# Mutations in a minibinder designed against arsenate reductase

The target is arsenate reductase from Rhodanobacteraceae.

Target sequence: MAEAAVLYGLAGTDACRKACAWLDRFGHAYRFVDTQRERPAPEALKAWAQAAGGWDALADRSGRAWKGLLPQRRNPESDPEWTLLIREHPGVLRQPLAVLADGTLLLGFTGGQYEKRFGKGRATA

Starting binder sequence: QSDREAAVQAAFKRAESLLDKGKPSPQEIKSIQSRISFLERFGSPEDKEAIYELKQRFYNAINQ

Predicted complex (target, then binder):
């Protein structure tokens, strides 16, 4: 029996609202974690970075949160530097970050990617 | 140890590791400079002497 997906991100953002609305519309179970209220643990962030193929895959370097960083924070080169940065500035994560039951990550939201992974969720009954 | 202390120690370790390899390449110089800049901004007062020593080690390495 597969566990529900968990989505991480800043609750007011357009991408997070769209992802949750999509999952609601097609009947998929999920839990949303607001990273402003509940900062991901350093070990969770490290696991996500490993699953994504590196820290650079997790970071949204084109976003406003990244562009607002002090210059000294824009070149982390170690796990602790990255975890500190993301826990202080959760908006630098590509969001929503969805952790599926099989450990797969989805970064950001598109309807096509969510359809591919979740299906449209048509009720069988 | 706090998240800030862990990041500070990692920055020291990274910079020292690069210097341990010998004369740093241009890319390694940028990495070491970035670590020093981070340490100067976010290190505690207790780190000041260690930061000074790291900087002296760095300057000596790039001047050989």
């Amino acid at each position: 029996m597969a566990e529900a997906a968990v989505l991480y991100g800043l609750a007011g953002t357009d991408a997070c609202r769209k992802a949750c609305a999509w999952l609601d519309r097609f009947g998929h179970a999920y839990r949303f974690v607001d990273t402003q209220r509940e900062r991901p643990a350093p070990e969770a962030l490290k696991a996500w970075a490993q699953a994504a193929g590196g820290w650079d895959a997790l970071a949204d370097r084109s976003g406003r949160a990244w562009k607002g960083l002090l210059p000294q924070r824009r070149n982390p080169e170690s796990d602790p530097e990255w975890t500190l940065l993301i826990r202080e500035h959760p908006g630098v994560l590509r969001q929503p970050l969805a952790v599926l039951a099989d450990g797969t990550l989805l970064l950001g939201f598109t309807g096509g990617q969510y359809e591919k992974r979740f299906g449209k969720g048509r009720a069988t009954a | 140890q706090s998240d800030r202390e862990a990041a500070v120690q990692a920055a020291f370790k990274r910079a020292e590791s690069l210097l341990d390899k010998g004369k740093p390449s241009p890319q390694e110089i940028k990495s070491i400079q970035s670590r020093i800049s981070f340490l100067e901004r976010f290190g505690s007062p207790e780190d000041k002497e260690a930061i000074y020593e790291l900087k002296q080690r760095f300057y000596n390495a790039i001047n050989q």

All structures and effects described here are computed predictions, not measurements, and real binding may differ.

## Step 1: Binder position 34

With glutamine in place of Ser34, the binder's hold on the target is predicted to stay about the same. Ser34, on the second helix, only grazes the target's loop residue Asn75. The longer glutamine rests against it, but the added contact brings no clear benefit, and the starting design remains the current lead.

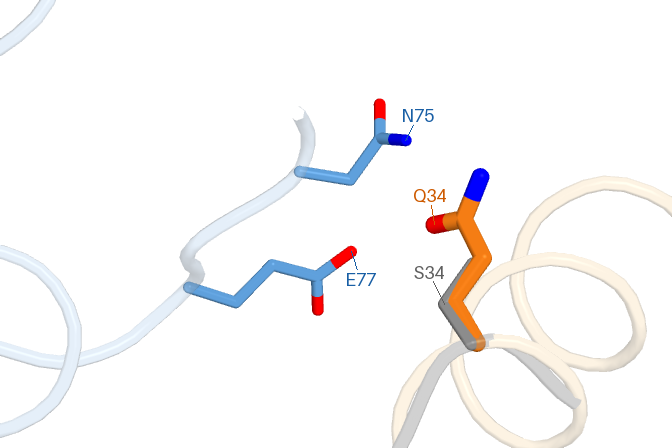
Glutamine in place of Ser34 near target Asn75 and Glu77, with the old side chain gray, the new one orange and target residues blue. Throughout, dashed lines are the polar contacts of just the one model drawn; a bond that most other predictions lack is treated as absent in the text.

## Step 2: Binder positions 31 and 37

The mutations are lysine in place of Ser31 and alanine in place of Ser37, and the predicted hold is much looser. On the second helix, Ser31 hydrogen-bonds to target Glu77, while Ser37 just brushes target Gln72. The variant has no reliable docked structure, and the effects of the two mutations cannot be separated. Both are dropped.

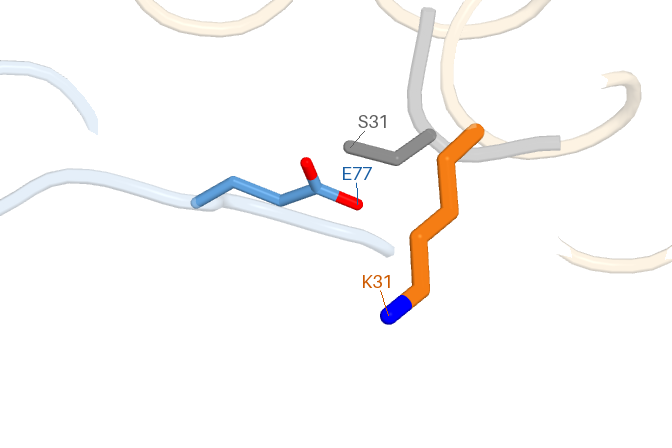
Lysine in place of Ser31, with target Glu77.

## Step 3: Binder positions 3 and 14

With glutamate in place of Asp3 and glutamine in place of Arg14, predicted affinity is severely compromised. Both original residues form salt bridges from the first helix, Asp3 to target Arg87 and Arg14 to target Glu77. The variant cannot be placed confidently and is discarded. Glutamate keeps its predecessor's charge while glutamine does not, which makes position 14 the likelier cause, though neither mutation is isolated.

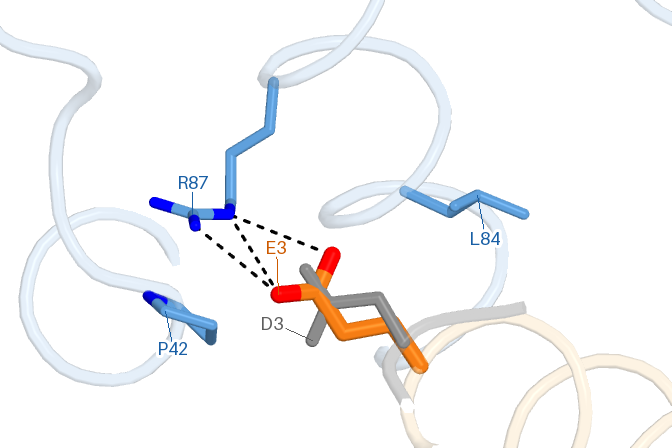
Glutamate in place of Asp3, with target Pro42, Leu84 and Arg87.

## Step 4: Binder positions 37 and 41

Alanine in place of Ser37, together with glycine in place of Arg41, neither helps nor hurts predicted binding appreciably. Position 37 still skims target Gln72, while position 41, also on the second helix, loses its faint contacts with target Leu70 and Gln72. The binder's Phe38 and Phe42 gain packing against target Glu81 and Leu84, respectively.

The pair is not kept. Its tolerance of Ala37 suggests that Lys31 is the more damaging mutation in step 2.

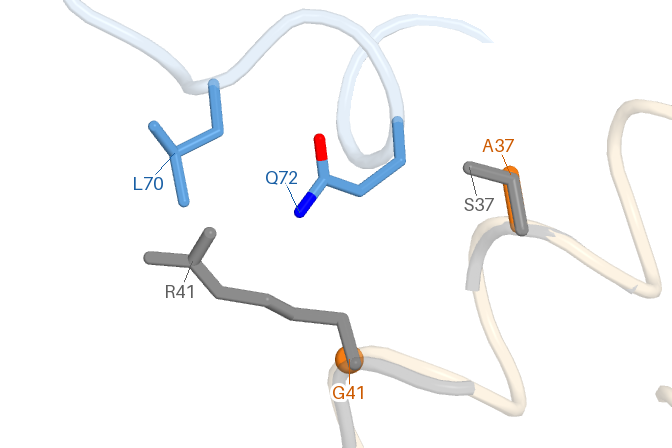
Glycine in place of Arg41 and alanine in place of Ser37, with target Leu70 and Gln72.

## Step 5: Binder position 7

Valine in place of Ala7 is expected to weaken the complex greatly. Ala7, on the first helix, sits against Pro80, Glu81 and Leu84 of a target helix. With valine, no dependable binding arrangement emerges. The likely reason is that a methyl group already fills this space and a branched side chain forces the helices apart. Alanine stays.

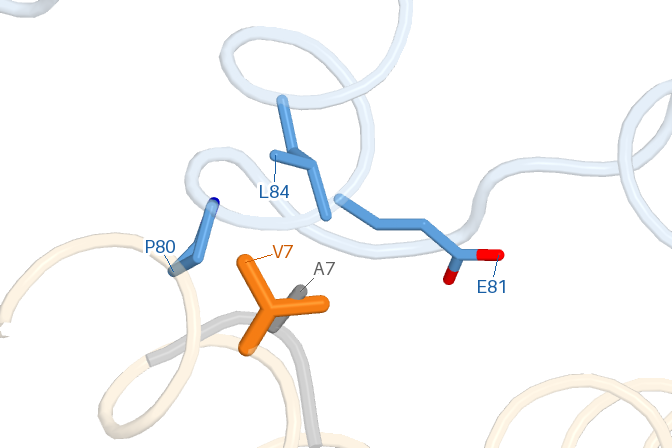
Valine in place of Ala7, with target Pro80, Glu81 and Leu84.

## Step 6: Binder position 14

Tyrosine in place of Arg14 appears detrimental to predicted binding. A neutral aromatic ring cannot reproduce arginine's salt bridge to target Glu77, and the variant's position on the target is uncertain. As in step 3, the result is consistent with a need for positive charge here. Arg14 is retained.

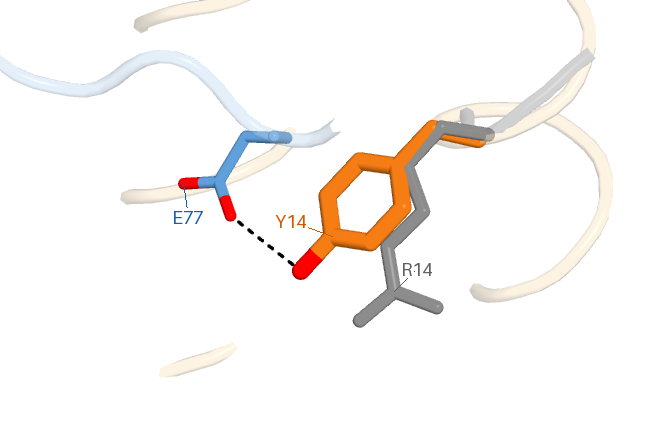
Tyrosine in place of Arg14, with target Glu77.

## Step 7: Binder position 3

Provided glycine is present in place of Asp3, the modelled hold remains much as it is. The salt bridge to target Arg87 disappears, leaving only a slight touch on target Leu84. This charge pair near the binder's N-terminus therefore seems dispensable, which further implicates Gln14 in step 3. The current lead is unchanged.

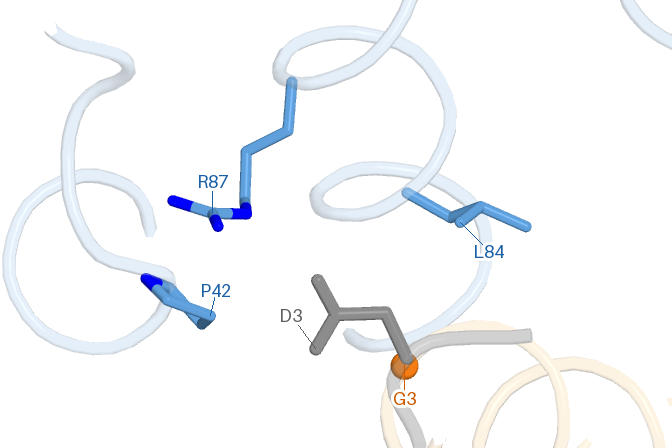
Glycine in place of Asp3, with target Pro42, Leu84 and Arg87.

## Step 8: Binder position 11

The mutation is histidine in place of Ala11, and the expected effect is a far looser hold. Ala11 lies one turn along the first helix from Ala7 and makes only marginal contact with target Glu81. The histidine variant does not dock convincingly, perhaps because the gap is too narrow for a ring. It is set aside.

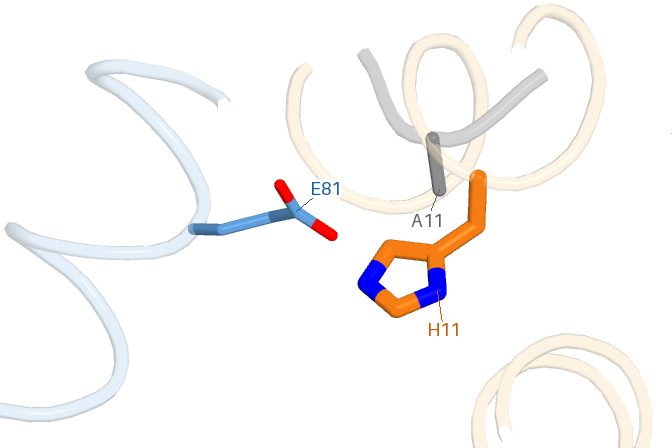
Histidine in place of Ala11, with target Glu81.

## Step 9: Binder position 10

For glutamine in place of Ala10, computed affinity drops sharply. Ala10 lays its methyl group, from the first helix, against the ring of target Pro80. No trustworthy complex is obtained with glutamine, whose longer, polar side chain probably suits this close nonpolar contact poorly. The current lead keeps Ala10.

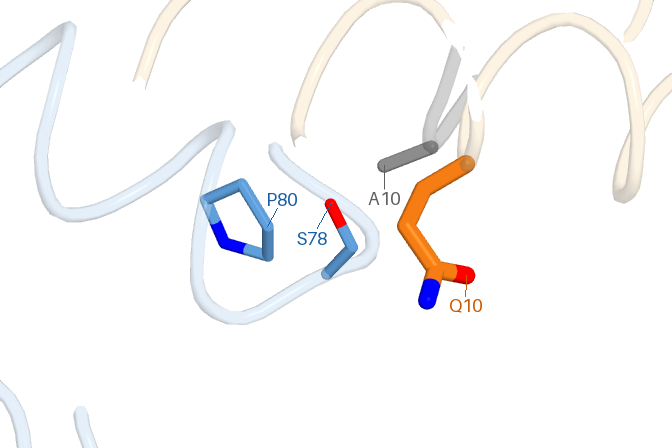
Glutamine in place of Ala10, with target Ser78 and Pro80.

## Step 10: Binder position 11

Leucine in place of Ala11 hurts predicted binding badly. Alanine's light contact with target Glu81 again gives way to a complex that cannot be modelled with confidence. Leucine and histidine differ in polarity but are both much larger than alanine, so size is the probable shared problem. The mutation is dropped.

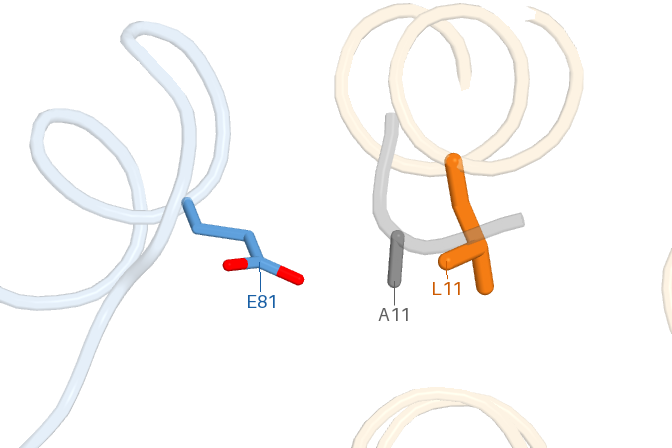
Leucine in place of Ala11, with target Glu81.

## Step 11: Binder position 6

Valine in place of Ala6 is expected to strengthen the complex. Ala6, on the first helix, hardly reaches target Pro80, whereas valine packs against it, plausibly burying more nonpolar surface. Unlike neighboring position 7, this site seems to have room to spare. The Val6 variant becomes the current lead.

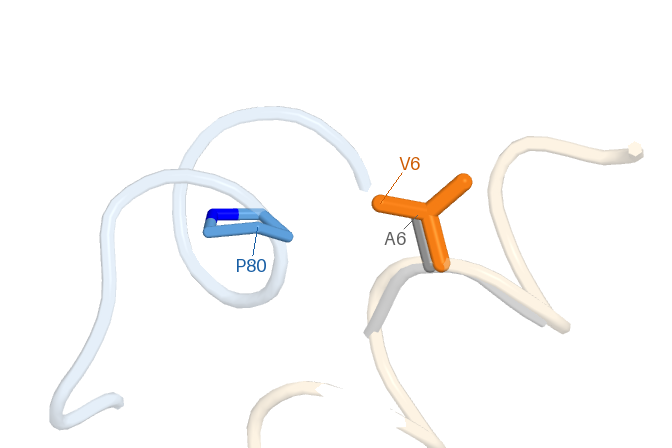
Valine in place of Ala6, with target Pro80.

## Step 12: Binder position 42

Leucine in place of Phe42 appears beneficial to modelled binding. Both side chains pack from the second helix against target Arg73. Elsewhere, binder Arg41 settles onto target Leu70, and a salt bridge between binder Arg4 and target Glu88 is lost. The smaller leucine may let the helix seat better, although the contacts do not settle the cause. Leu42 is carried forward.

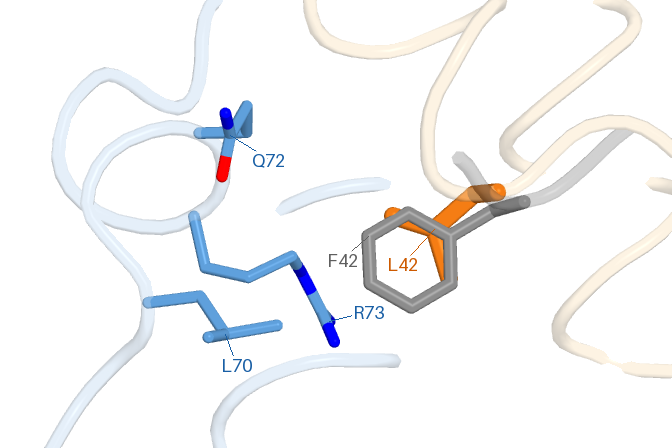
Leucine in place of Phe42, with target Leu70, Gln72 and Arg73.

## Step 13: Binder position 35

With tyrosine in place of Arg35, the predicted hold loosens drastically. From the second helix, Arg35 hydrogen-bonds to the backbone of target Asn75, lies against Glu77 and forms salt bridges with both Glu77 and Glu81. The tyrosine variant has no well-defined placement, presumably because a rigid, neutral ring cannot serve this acidic site. Arg35 stays.

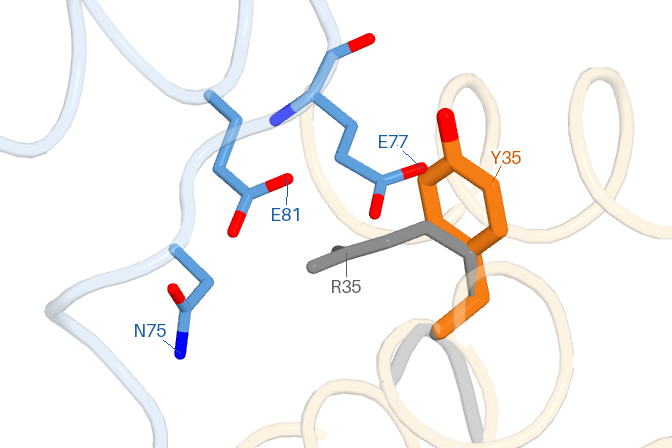
Tyrosine in place of Arg35, laid onto the earlier design's pose, with target Asn75, Glu77 and Glu81.

## Step 14: Binder position 35

The mutation is glutamate in place of Arg35, and the computed hold is far weaker. No credible docked structure results. Where arginine pairs with target Glu77 and Glu81, glutamate would add a third negative charge and would have no donor for the backbone of target Asn75. The variant is discarded.

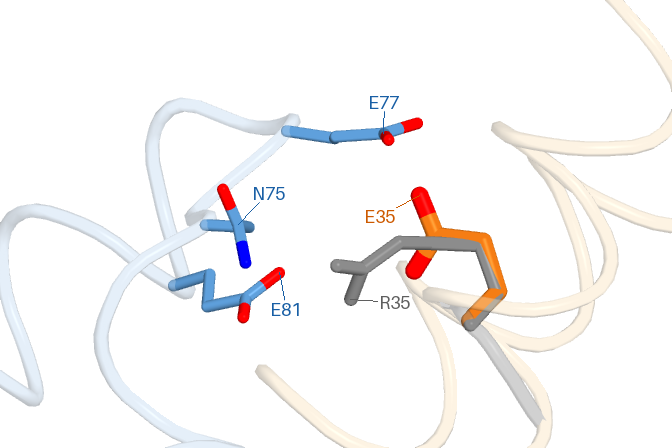
Glutamate in place of Arg35, laid onto the earlier design's pose, with target Asn75, Glu77 and Glu81.

## Step 15: Binder position 34

For asparagine in place of Ser34, predicted affinity is improved. In the current lead, serine only brushes target Asn75 and Glu77, while asparagine packs against Asn75. Glutamine makes the same contact without benefit in step 1, so contact alone does not explain the gain. The shorter amide may fit better, or the intervening mutations may matter. Asn34 joins the current lead.

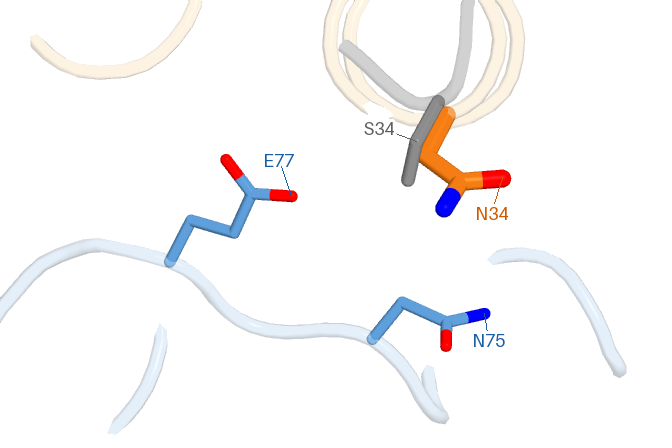
Asparagine in place of Ser34, with target Asn75 and Glu77.

## Step 16: Binder positions 31 and 35

Arginine in place of Ser31, combined with lysine in place of Arg35, helps predicted binding. Arg31 turns a hydrogen bond with target Glu77 into a salt bridge, and Lys35 preserves all of Arg35's contacts with target Asn75, Glu77 and Glu81. Binder Arg14 now also packs against Glu77 and hydrogen-bonds to its backbone, while binder Ala7 loses its packing on Glu81.

Three positive side chains now surround target Glu77, which may account for the gain, but neither mutation can be credited alone. Given the result with Lys31 in step 2, charge at position 31 is probably not sufficient by itself. Both mutations are carried forward.

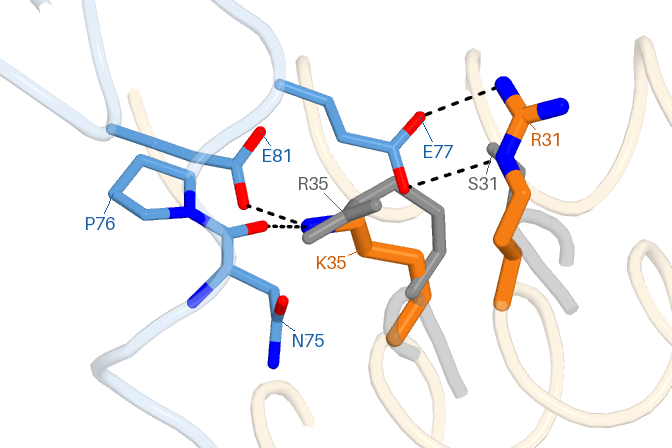
Lysine in place of Arg35 and arginine in place of Ser31, with target Asn75, Pro76, Glu77 and Glu81.

## Step 17: Binder position 35

Glutamate in place of Lys35 is expected to weaken the complex severely. The charge reversal removes the partner of target Glu77 and Glu81 and the donor to the Asn75 backbone, and docking becomes unreliable. As in step 14, repulsion is the likely cause, and the added Arg31 does not compensate. Lys35 remains.

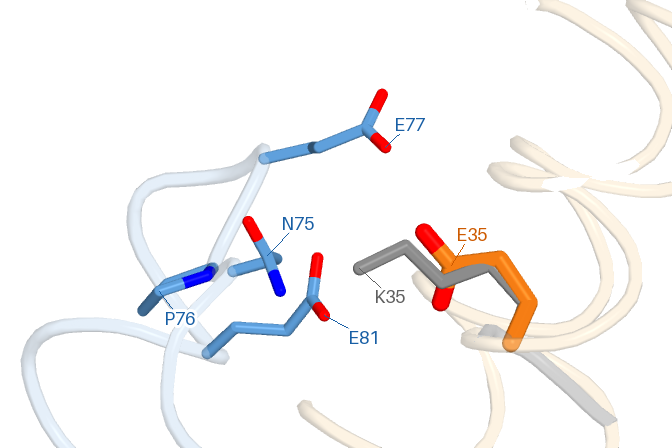
Glutamate in place of Lys35, laid onto the earlier design's pose, with target Asn75, Pro76, Glu77 and Glu81.

## Step 18: Binder position 6

Tryptophan in place of Val6 appears largely inconsequential for predicted binding. It packs on target Pro80 as valine does, and binder Ala7 regains its contact with target Glu81. The site evidently accommodates a large side chain, but valine may already supply the useful contact. The current lead keeps Val6.

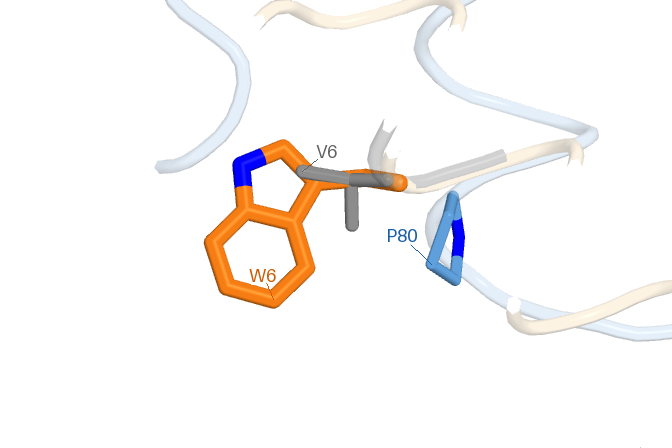
Tryptophan in place of Val6, with target Pro80.

## Step 19: Binder position 41

With glutamate in place of Arg41, the hold is predicted to remain about level. Arginine's packing on target Leu70 is exchanged for a hydrogen bond to target Gln72, along with packing and a salt bridge to target Arg73. Binder Ser37 also comes to rest on Gln72. The gains may simply offset the loss, and Arg41 is retained.

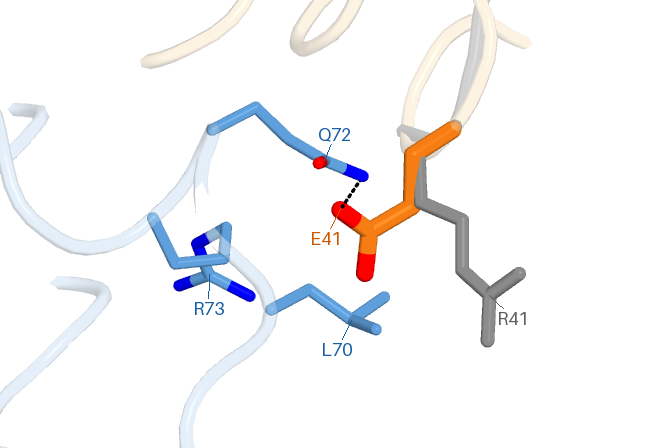
Glutamate in place of Arg41, with target Leu70, Gln72 and Arg73.

## The final design and what the target favors

The best design is the one from step 16, which carries Val6, Arg31, Asn34, Lys35 and Leu42. It is predicted to bind far better than the starting design, and its interface is modelled with confidence.

Final binder sequence: QSDREVAVQAAFKRAESLLDKGKPSPQEIKRIQNKISFLERLGSPEDKEAIYELKQRFYNAINQ

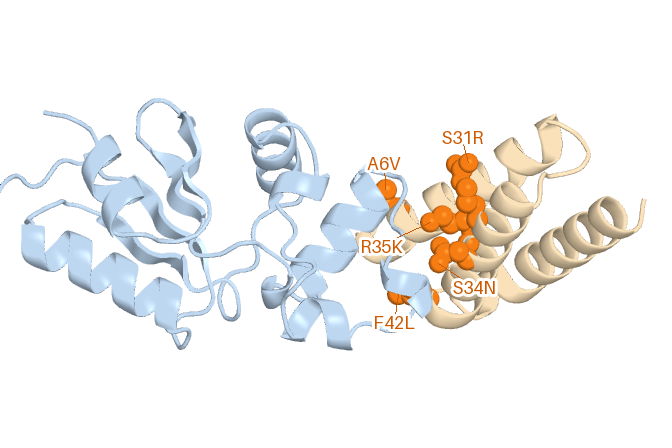
The whole final complex, with the target pale blue, the binder pale orange and side chains that differ from the start as orange spheres.

The predictions favor positive charge around target Glu77 and Glu81. Binder position 35 is central and takes arginine or, alongside Arg31, lysine, either of which reaches both glutamates and the Asn75 backbone. Arg14 and Arg31 complete the cluster around Glu77.

Against the target helix bearing Pro80, Glu81 and Leu84, the predictions favor alanine at binder positions 7, 10 and 11, and a larger nonpolar residue at position 6, where valine suffices. On the second helix, Phe38 packs against target Arg73 and Glu81, and leucine is preferred to phenylalanine at position 42, beside Arg73. Asparagine is favored at position 34, although its packing on target Asn75 is not among the final model's main contacts.

Binder positions 3, 37 and 41 seem more permissive, and removing or adding a salt bridge at 3 or 41 changes predicted binding little. The mutations to avoid, according to the predictions, are those that add bulk at positions 7, 10 or 11, or that remove the positive charge at 14 or 35.